Designing a minibinder against bacterial ThiH

The most distinctive residue of our site was a phenylalanine, set in a loop just beyond a short, charged helix near the target's N terminus. That target was the bacterial thiamine biosynthesis protein ThiH, and the binder was a miniprotein of 76 residues. Every structure and binding effect we will discuss was predicted by computation, and none was measured.

The target sequence: MAVTFFDKVLEHEQFDLQQFWSTVTDEMVIKSLNKQSLSDKDFLILLAPKGAGYLENMAQKAHKLTIQNFGKVIFLYTPMYLSNYCVNRCAYCGFNVENKFLRKTLTLEEVEMEAQVISETGLKHILVLTGESRTHANLQYLLECGQILKKYFTSITIEIYPMETEEYKELVKAGVDSITIYQETYNRTRYDAVHLSGPKKDYGFRLEAAERAGNAGMRSINIGALLGLSDWRADAFLTGLHAKYLQDNFPGVEIGISLPRLRPHKGSFQPVSISEDRDLVQTMLAFRLFLPRVGITISTRESAQFRDNLMKLGVTKMSAGSSTEVGGHSQDNKSDGQFEISDNRSVAEVRAAILNKGYQPVLKDWQYL

The starting binder: DDDEEDEEDEEFFKKHGINSGNLADLIAKRLKKHGDYTDEELAEIVRRSFLVDDDDEELLERLKRRVKRRLKKLRR

The two are predicted to dock like this:
């Protein structure tokens, strides 16, 4: 009997994670850590509060697994915001339709100016983002942006509103090879509570966007939850299960996980749960042990020092030289940013930090030859 | 008797950190919709849904029993 990932979400709503975690013992954690291949239950055990007592053991194993599967390399990318128009009323988002600030969509000429500035840094991988507006950033606009961007970048990742499979196929034809799409929170009640109006309120359509992108021929799929919208341990668990589901159903696709935490923005939203740095480390290590071949991305939401310390613990991708403002790389008259950036280092500075830690900064996301 | 076994199983599930009732109902409804199933298919579904280790045969059998009873109730 085949189950969808939405079916898995519904099952886990009926599974009391807190009750289970209350029964986790030292012996259970040690048993899970001694396995060569971790089950879903082993992963859940490693995410327990009891698992926090084993971070050094987890870190040693995660480091070894990461070197074995990825080597000492860190892939670099940067975000480019094409448009900050959005019709959604998301309580946590700086682009919320009710927020008053300068709204802008880059012209195709401005897109090329941004691309030129970014490409001069040596980056070959671009993450393009929009708010959700079929008026200001429709499919045709995005296709035209893709045609421009492929002149400068060997990998184009979209982080945009969810689309149908046929729309993703058109983007692939235009040069897009990868997608990042966060469910934000896997908790359906919390999802409904923070998405007050707009198309993003459709939980199921967003949840299944990753597999529609896989069916459309995307080379890489990156998922995650915005940690703090709900219980972060529960969201971490569902994120890992979602990544495993995608690996199992799309074995030829590179699957990655990001670990964003809520940051200050132009709203007053407060997180439901707060994760400390140790909690983020526990989560990242559990992902690596559970999914040895999964990519792990840490963005500039995290501080420079913290990101540098994470390199040996399982990180495979990092953003560098980030701006969350439309036109933020090339223009003086910028929009407001989506969130506050904690690591403001240039691409060159991040490359130097990676080299100083004994890792190779890789500006190109592939190696086929 | 079924009620007495359900209470004993519930005590056992609590020891393992499992609240089985709603999830067993959900699985039973799906099985009713799909029709016939083998014992191995049921075991796989239960292991996956309740996160049962491969070597925990007692937990598996108790959960399978819970699901079968819920399914019987739905068919009647």
């Amino acid at each position: 009997m085949a189950v969808t990932f939405f079916d898995k979400v519904l099952e886990h709503e009926q599974f009391d994670l807190q009750q289970f975690w209350s029964t986790v013992t030292d012996e259970m954690v040690i048993k899970s850590l001694n396995k060569q291949s971790l089950s879903d239950k082993d992963f859940l055990i490693l995410l327990a509060p009891k698992g926090a007592g084993y971070l050094e053991n987890m870190a040693q194993k995660a480091h070894k697994l990461t070197i074995q599967n990825f080597g000492k390399v860190i892939f670099l990318y940067t975000p480019m915001y094409l448009s900050n128009y959005c019709v959604n009323r998301c309580a946590y988002c700086g682009f919320n339709v009710e927020n008053k600030f300068l709204r802008k969509t880059l012209t195709l000429e401005e897109v090329e100016m941004e691309a030129q500035v970014i490409s001069e840094t040596g980056l070959k991988h671009i993450l393009v983002l929009t708010g959700e507006s079929r008026t200001h950033a429709n499919l045709q606009y995005l296709l035209e942006c893709g045609q421009i961007l492929k002149k400068y970048f060997t990998s184009i990742t979209i982080e945009i509103y969810p689309m149908e499979t046929e729309e993703y196929k058109e983007l692939v034809k235009a040069g897009v090879d990868s997608i990042t799409i966060y469910q934000e929170t896997y908790n359906r009640t919390r999802y409904d509570a923070v998405h007050l109006s707009g198309p993003k309120k459709d939980y199921g359509f967003r949840l299944e966007a990753a597999e529609r992108a896989g069916n459309a021929g995307m080379r890489s799929i990156n998922i995650g939850a915005l940690l703090g919208l709900s219980d972060w341990r529960a969201d971490a668990f569902l994120t890992g299960l979602h990544a495993k589901y995608l690996q199992d159903n799309f074995p030829g696709v590179e699957i990655g996980i990001s670990l964003p935490r809520l940051r200050p923005h132009k709203g007053s939203f407060q997180p439901v749960s707060i994760s400390e740095d140790r909690d983020l480390v526990q989560t990242m290590l559990a992902f690596r042990l559970f999914l040895p071949r999964v990519g792990i991305t840490i963005s500039t939401r995290e501080s420079a020092q913290f990101r540098d310390n994470l390199m040996k613990l399982g990180v495979t991708k990092m953003s560098a030289g980030s701006s969350t403002e439309v036109g933020g790389h090339s223009q003086d008259n910028k929009s407001d940013g989506q969130f506050e950036i904690s690591d403001n280092r240039s691409v060159a500075e991040v490359r130097a930090a990676i080299l100083n830690k004994g890792y190779q900064p890789v500006l190109k996301d592939w190696q086929y030859l | 008797d079924d009620d007495e076994e359900d209470e004993e199983d519930e005590e056992f599930f609590k020891k393992h950190g499992i609240n089985s009732g709603n999830l067993a109902d959900l699985i039973a409804k799906r099985l009713k919709k799909h029709g016939d199933y083998t014992d191995e298919e049921l075991a796989e579904i239960v292991r996956r849904s309740f996160l049962v280790d491969d070597d925990d045969e007692e937990l598996l059998e108790r959960l399978k029993r819970r699901v079968k009873r819920r399914l019987k109730k739905l068919r009647r």

That phenylalanine was the target's F15, and the helix before it displayed D7, E11 and Q14. At the start, the binder's second helix lay against these helical residues, using N22, L23, L26 and R30. Its H34, I45 and R48 covered the target's M1 and V3, and its S49 hydrogen-bonded to the target's E11. In the loop after the binder's third helix, L51 rested on the target's F15 and K41, while D53 formed a salt bridge with that lysine. Each candidate carried one mutation and was compared with the current lead, the best design up to that point.

1. The first candidate changed L to F at position 26, in the binder's second helix, and predicted binding was improved. The leucine had rested on the target's E11, whereas the phenylalanine spread across L10, E11 and Q14. A broad ring can cover both a leucine and the carbon stems of polar side chains, which probably explained the gain. It came even though the binder's N22 let go of the target's Q14 and R30 lost a hydrogen bond to the backbone of the target's D7. This candidate became the current lead.

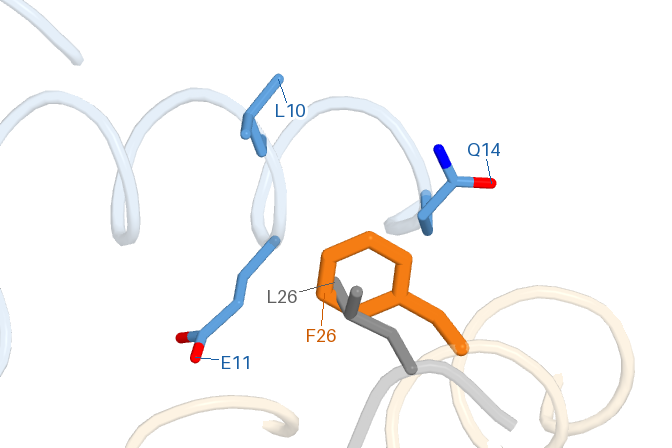
L to F at position 26 beside target L10, E11 and Q14, with the old side chain in gray, the new one in orange and target residues in blue. These views use one predicted model apiece and draw its polar contacts as dashes; only those that persist from model to model count as bonds in the text.

2. With G to A at position 17, in a binder loop, we got a poorer predicted binder. The glycine had only grazed the target's Q19, F20 and T23, and the alanine grazed Q19 and T23. Elsewhere, the binder's L23 came off the target's F15, while its L51 picked up the target's D40. The loop may have needed glycine's flexibility or small size, though these faint contacts did not settle the matter. Glycine stayed.

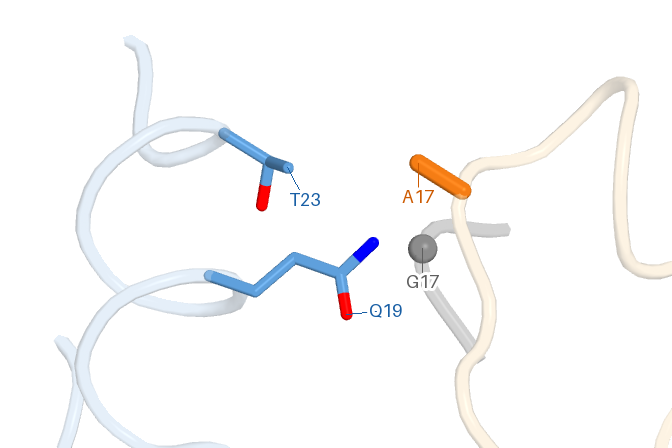
G to A at position 17 near target Q19 and T23, with the old binder laid onto the new pose.

3. Next came D to E at position 56, in the loop after the binder's third helix, which improved predicted binding. The aspartate had made no lasting contact, but glutamate, longer by one carbon, formed a salt bridge with the target's K41. The binder's D53 gave up its own bridge to that lysine, paired with the target's K35 and hydrogen-bonded to S39, although it also came near the like charge of D42. The extra reach seemed to let the acidic loop engage more of this lysine-rich patch. We carried E56 forward.

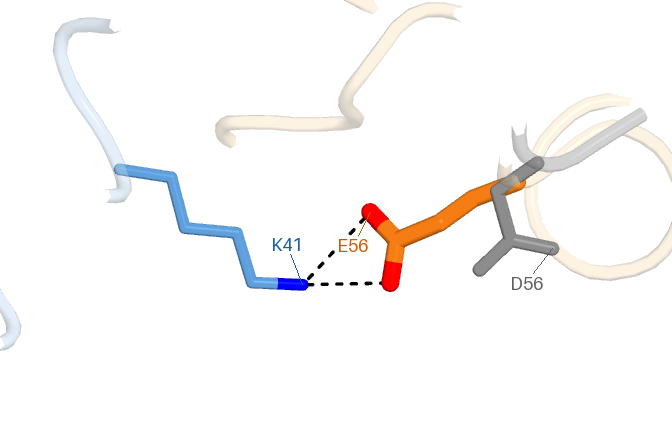
D to E at position 56, shown with target K41.

4. Changing R to F at position 30, in the second helix, greatly reduced predicted binding. The arginine had lain against the target's D7 and made salt bridges with D7 and E11. The phenylalanine settled on the target's M1 instead, and the binder's H34 lost its hold on that methionine. In this design, a nonpolar contact apparently could not make up for the lost charge pairing. The current lead stood.

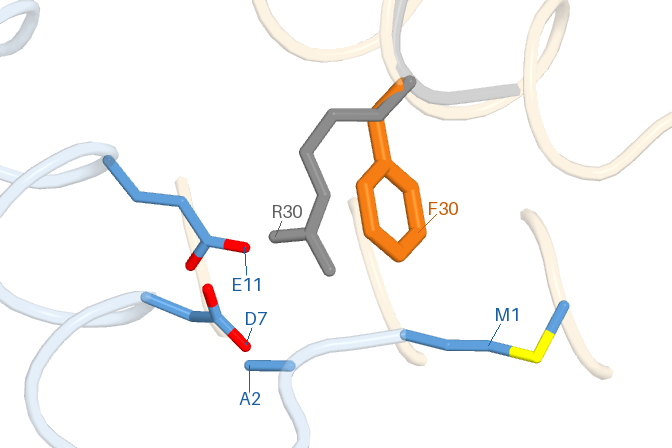
R to F at position 30, shown with target M1, A2, D7 and E11.

5. The mutation L to Y at position 51, just after the third helix, gave a better predicted binder. In the current lead, the leucine had nestled among the target's H12, F15, K41 and F237. Tyrosine kept those neighbors, extended to K8, D40 and L44, and hydrogen-bonded to K8 and H12. A ring with a polar tip plausibly suited a pocket that mixed greasy and polar groups. The binder's N19 also gained a hydrogen bond to the target's D16, and the backbone of R48 gained one to the target's K8, while R30 lost its bridge to the target's E11. Y51 joined F26 and E56 in the current lead.

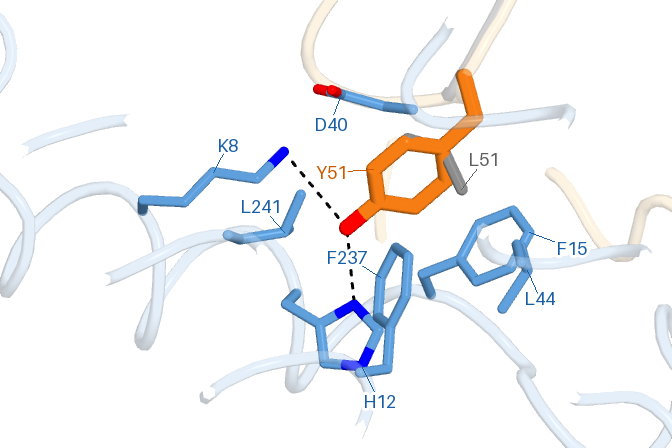
L to Y at position 51 among target K8, H12, F15, D40, L44, F237 and L241.

6. For F to Y at position 26, predicted binding was essentially unchanged. The tyrosine covered the target's L10, E11 and Q14 just as phenylalanine had, and its hydroxyl found no hydrogen-bond partner on the target. The binder's R30 lost its salt bridge to the target's D7 without evident cost. The ring itself appeared to be what counted here, and we kept phenylalanine.

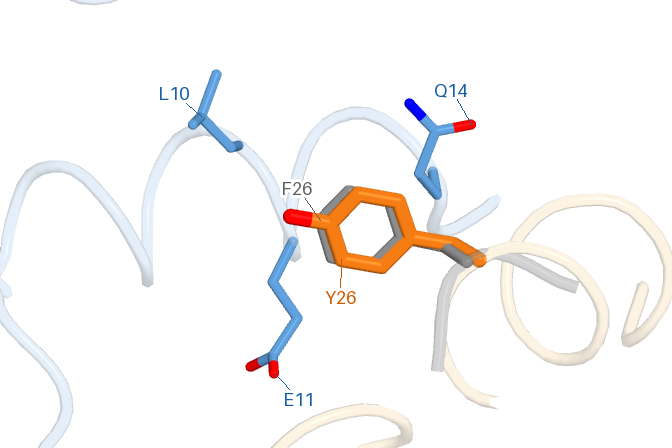
F to Y at position 26, shown with target L10, E11 and Q14.

7. R to F at position 30 came up again, now alongside Y51, and left predicted binding about the same. This time the arginine had only the target's D7 as a salt-bridge partner. The phenylalanine again lay on the target's M1, and the binder's S49 came to rest against the target's E11. Compared with candidate 4, the arginine had less to lose, and Y51 may have steadied the interface. The cost of a mutation thus depended on the design around it. R30 remained.

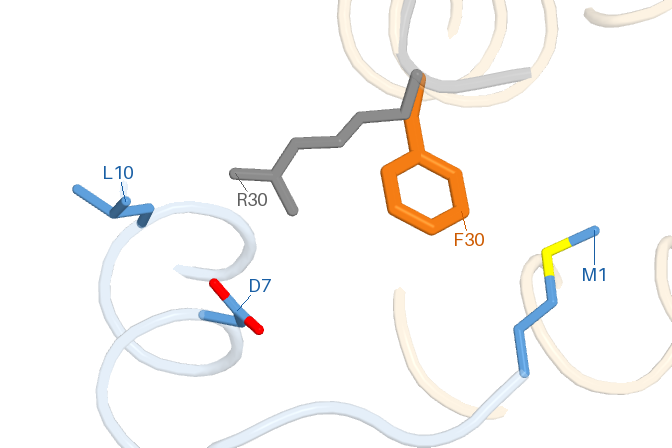
R to F at position 30, shown with target M1, D7 and L10.

8. Swapping K to I at position 14, in the binder's first helix, made no real difference to predicted binding. The lysine had merely brushed the target's T23, and the isoleucine made no consistent contact. This position seemed too peripheral for its charge to matter much, and the mutation was not kept.

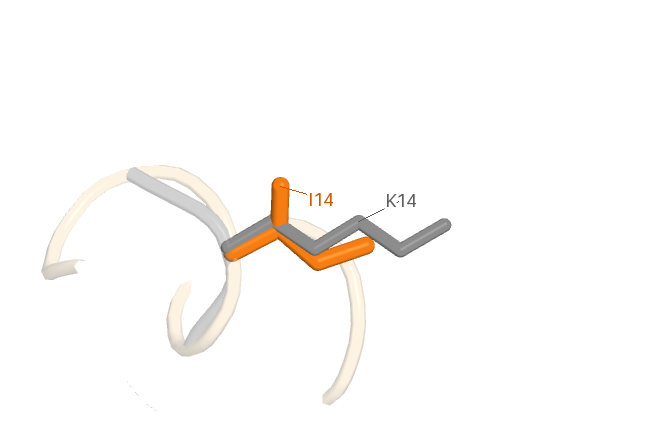
K to I at position 14, with no target residue close enough to be drawn.

9. The candidate with R to Y at position 48, in the third helix, was a poorer predicted binder. Tyrosine preserved the contact with the target's V3 and the backbone hydrogen bond to K8, and it also leaned on K8 and E11. It could not, however, reproduce the arginine's salt bridge with E11. The binder's R30 switched from the target's D7 to E11, and N19 lost its hydrogen bond to the target's D16. A positive charge here was probably worth more than extra packing, so arginine stayed.

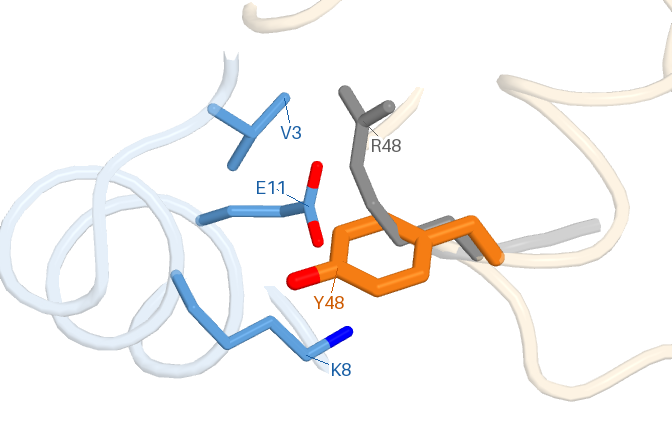
R to Y at position 48, shown with target V3, K8 and E11.

10. Predicted binding was sharply reduced by F to V at position 50, also in the third helix. The phenylalanine had only skimmed the target's F15, yet with valine the binder could not be placed reliably on the target. So light a contact did not explain the result. Perhaps the ring supported the binder's own fold, or positioned its neighbor Y51. We retained F50.

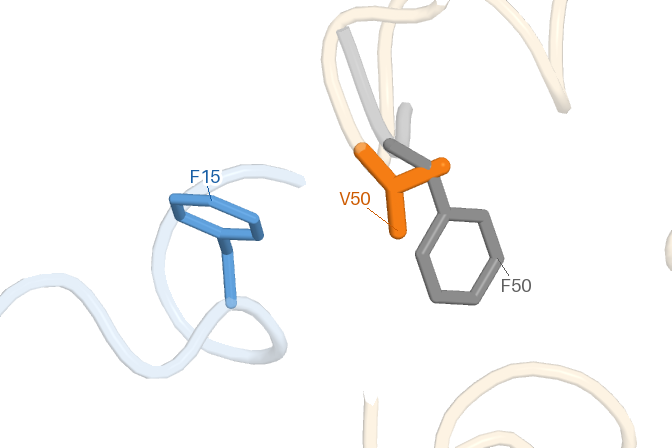
F to V at position 50, shown with target F15.

11. With F to N at position 26, the candidate was a much poorer predicted binder. Where the ring had spanned the target's L10, E11 and Q14, the small, polar asparagine scarcely reached Q14. The binder's S49 lost its hydrogen bond to the target's E11, and R30 moved over to that glutamate from D7. Together with leucine and tyrosine, this suggested that the position rewarded a broad nonpolar face. The current lead was kept.

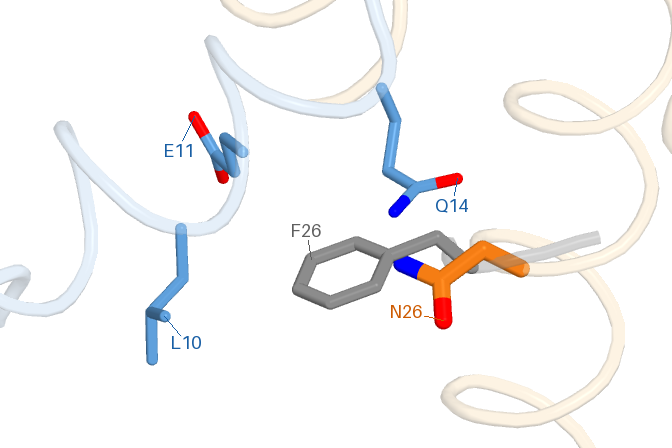
F to N at position 26, shown with target L10, E11 and Q14.

12. Changing Y to F at position 51 reduced predicted binding. The ring still sat among the target's H12, F15, D40, K41, L44 and F237, but it no longer touched K8, and the hydrogen bonds to K8 and H12 were gone. The binder's N19 also left the target's D16, and the backbone of R48 released K8. New contacts, from the binder's R30 to the target's E11 and from F50 to the target's F15, did not compensate. Since only the hydroxyl had been removed, that group very likely contributed, and tyrosine stayed.

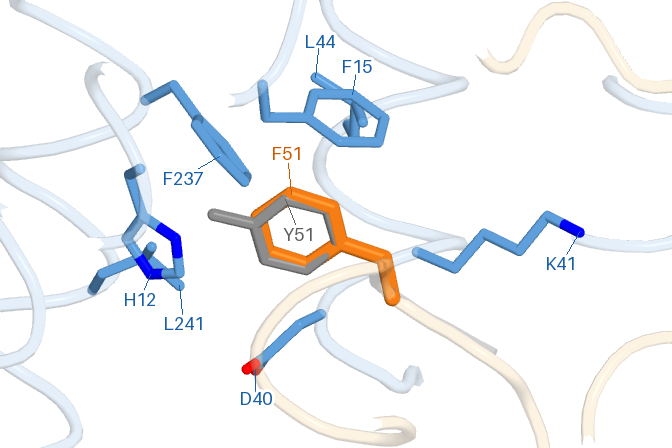
Y to F at position 51 among target H12, F15, D40, K41, L44, F237 and L241.

13. Then came L to Y at position 23, in the second helix, and predicted binding was greatly reduced. The leucine had fitted against the target's Q14 and F15. Tyrosine kept both, added E11 and hydrogen-bonded to its backbone, and the binder's R48 gained contact with the target's K8. However, the binder's G17 lost its backbone hydrogen bond with the target's F20, S49 lost its bond to the target's E11, and R30 traded the target's D7 for E11. The bulkier ring may have pushed the surrounding interface out of register. We kept leucine.

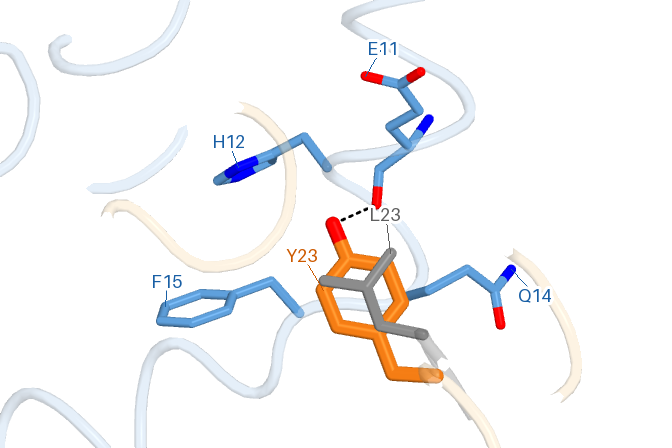
L to Y at position 23, shown with target E11, H12, Q14 and F15.

14. The mutation E to V at position 56 produced a far poorer predicted binder. The glutamate had lain along the target's K41 and paired with its charge, whereas the valine variant yielded no dependable pose. The missing bridge was unlikely to be the whole story, since the earlier aspartate had managed without one. A branched, nonpolar residue may also have altered the loop's shape or weakened its attraction to the target's lysines. E56 remained.

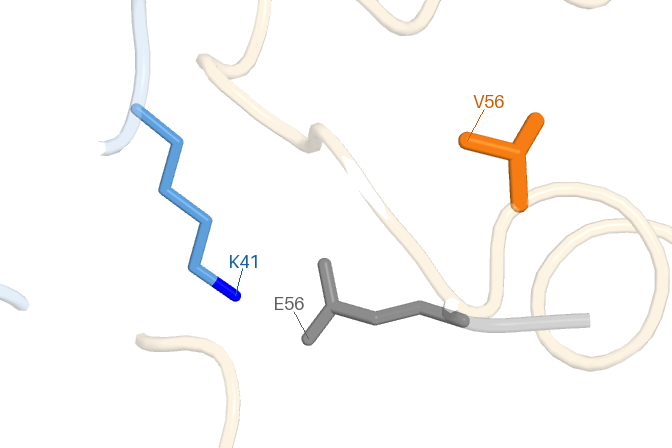
E to V at position 56 near target K41, with the variant laid onto the earlier design's pose.

15. With Y to V at position 51, predicted binding was strongly reduced. Valine still touched the target's F15, D40, K41 and L44, but it fell short of K8, H12 and F237 and offered no side-chain hydrogen bonds. The binder's N19 again left the target's D16, and R30 shifted from the target's D7 to E11. The loss was larger than with phenylalanine, suggesting that filling the pocket mattered along with the hydroxyl. Tyrosine was retained.

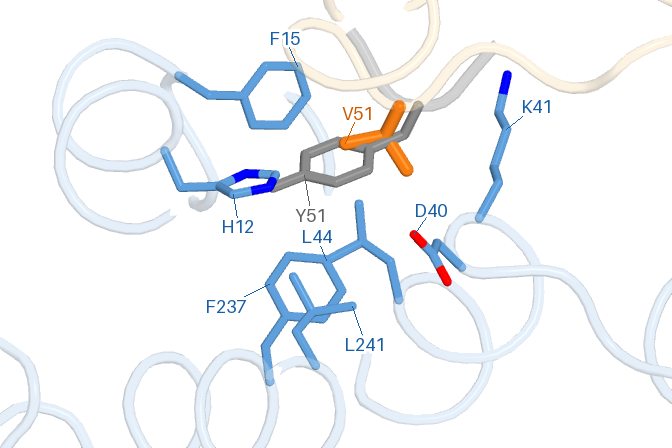
Y to V at position 51 among target H12, F15, D40, K41, L44, F237 and L241.

The best design overall was candidate 5, which combined L to F at position 26, D to E at position 56 and L to Y at position 51. It was a far better predicted binder than the start, and its interface was modelled with confidence.

The final binder: DDDEEDEEDEEFFKKHGINSGNLADFIAKRLKKHGDYTDEELAEIVRRSFYVDDDEEELLERLKRRVKRRLKKLRR

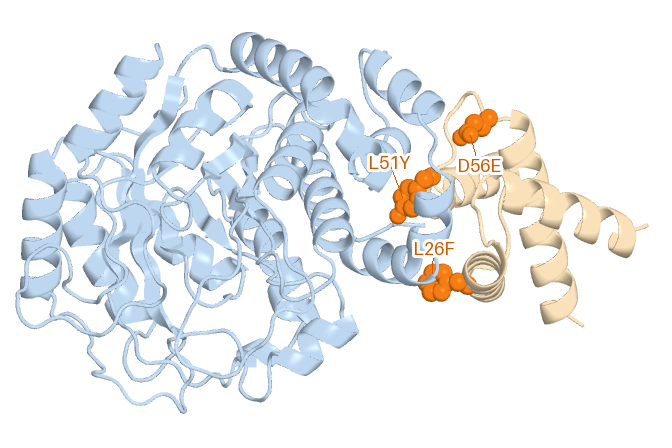
The whole final complex, with the target in pale blue, the binder in pale orange and the side chains that differ from the start as orange spheres.

So what did this target want from a binder? The predictions favored tyrosine at position 51, with its ring among the target's F15, L44 and F237 and hydrogen bonds to K8 and H12. They favored an aromatic ring at position 26, either phenylalanine or tyrosine, over the target's L10, E11 and Q14. They also favored complementary charges: glutamate at position 56 for the target's K41, and arginine at position 48 for its E11. The binder's D53 and D55, never varied, paired with the target's K35 and K31. Arginine at position 30 mattered greatly before Y51 arrived and was replaceable afterward.

The predictions argued against shrinking the side chains at positions 26 and 51, placing valine at position 56, or enlarging the binder's L23 to tyrosine, despite the contacts that added. They also favored leaving the binder's G17 and F50 alone, since even residues with little side-chain contact could be costly to change.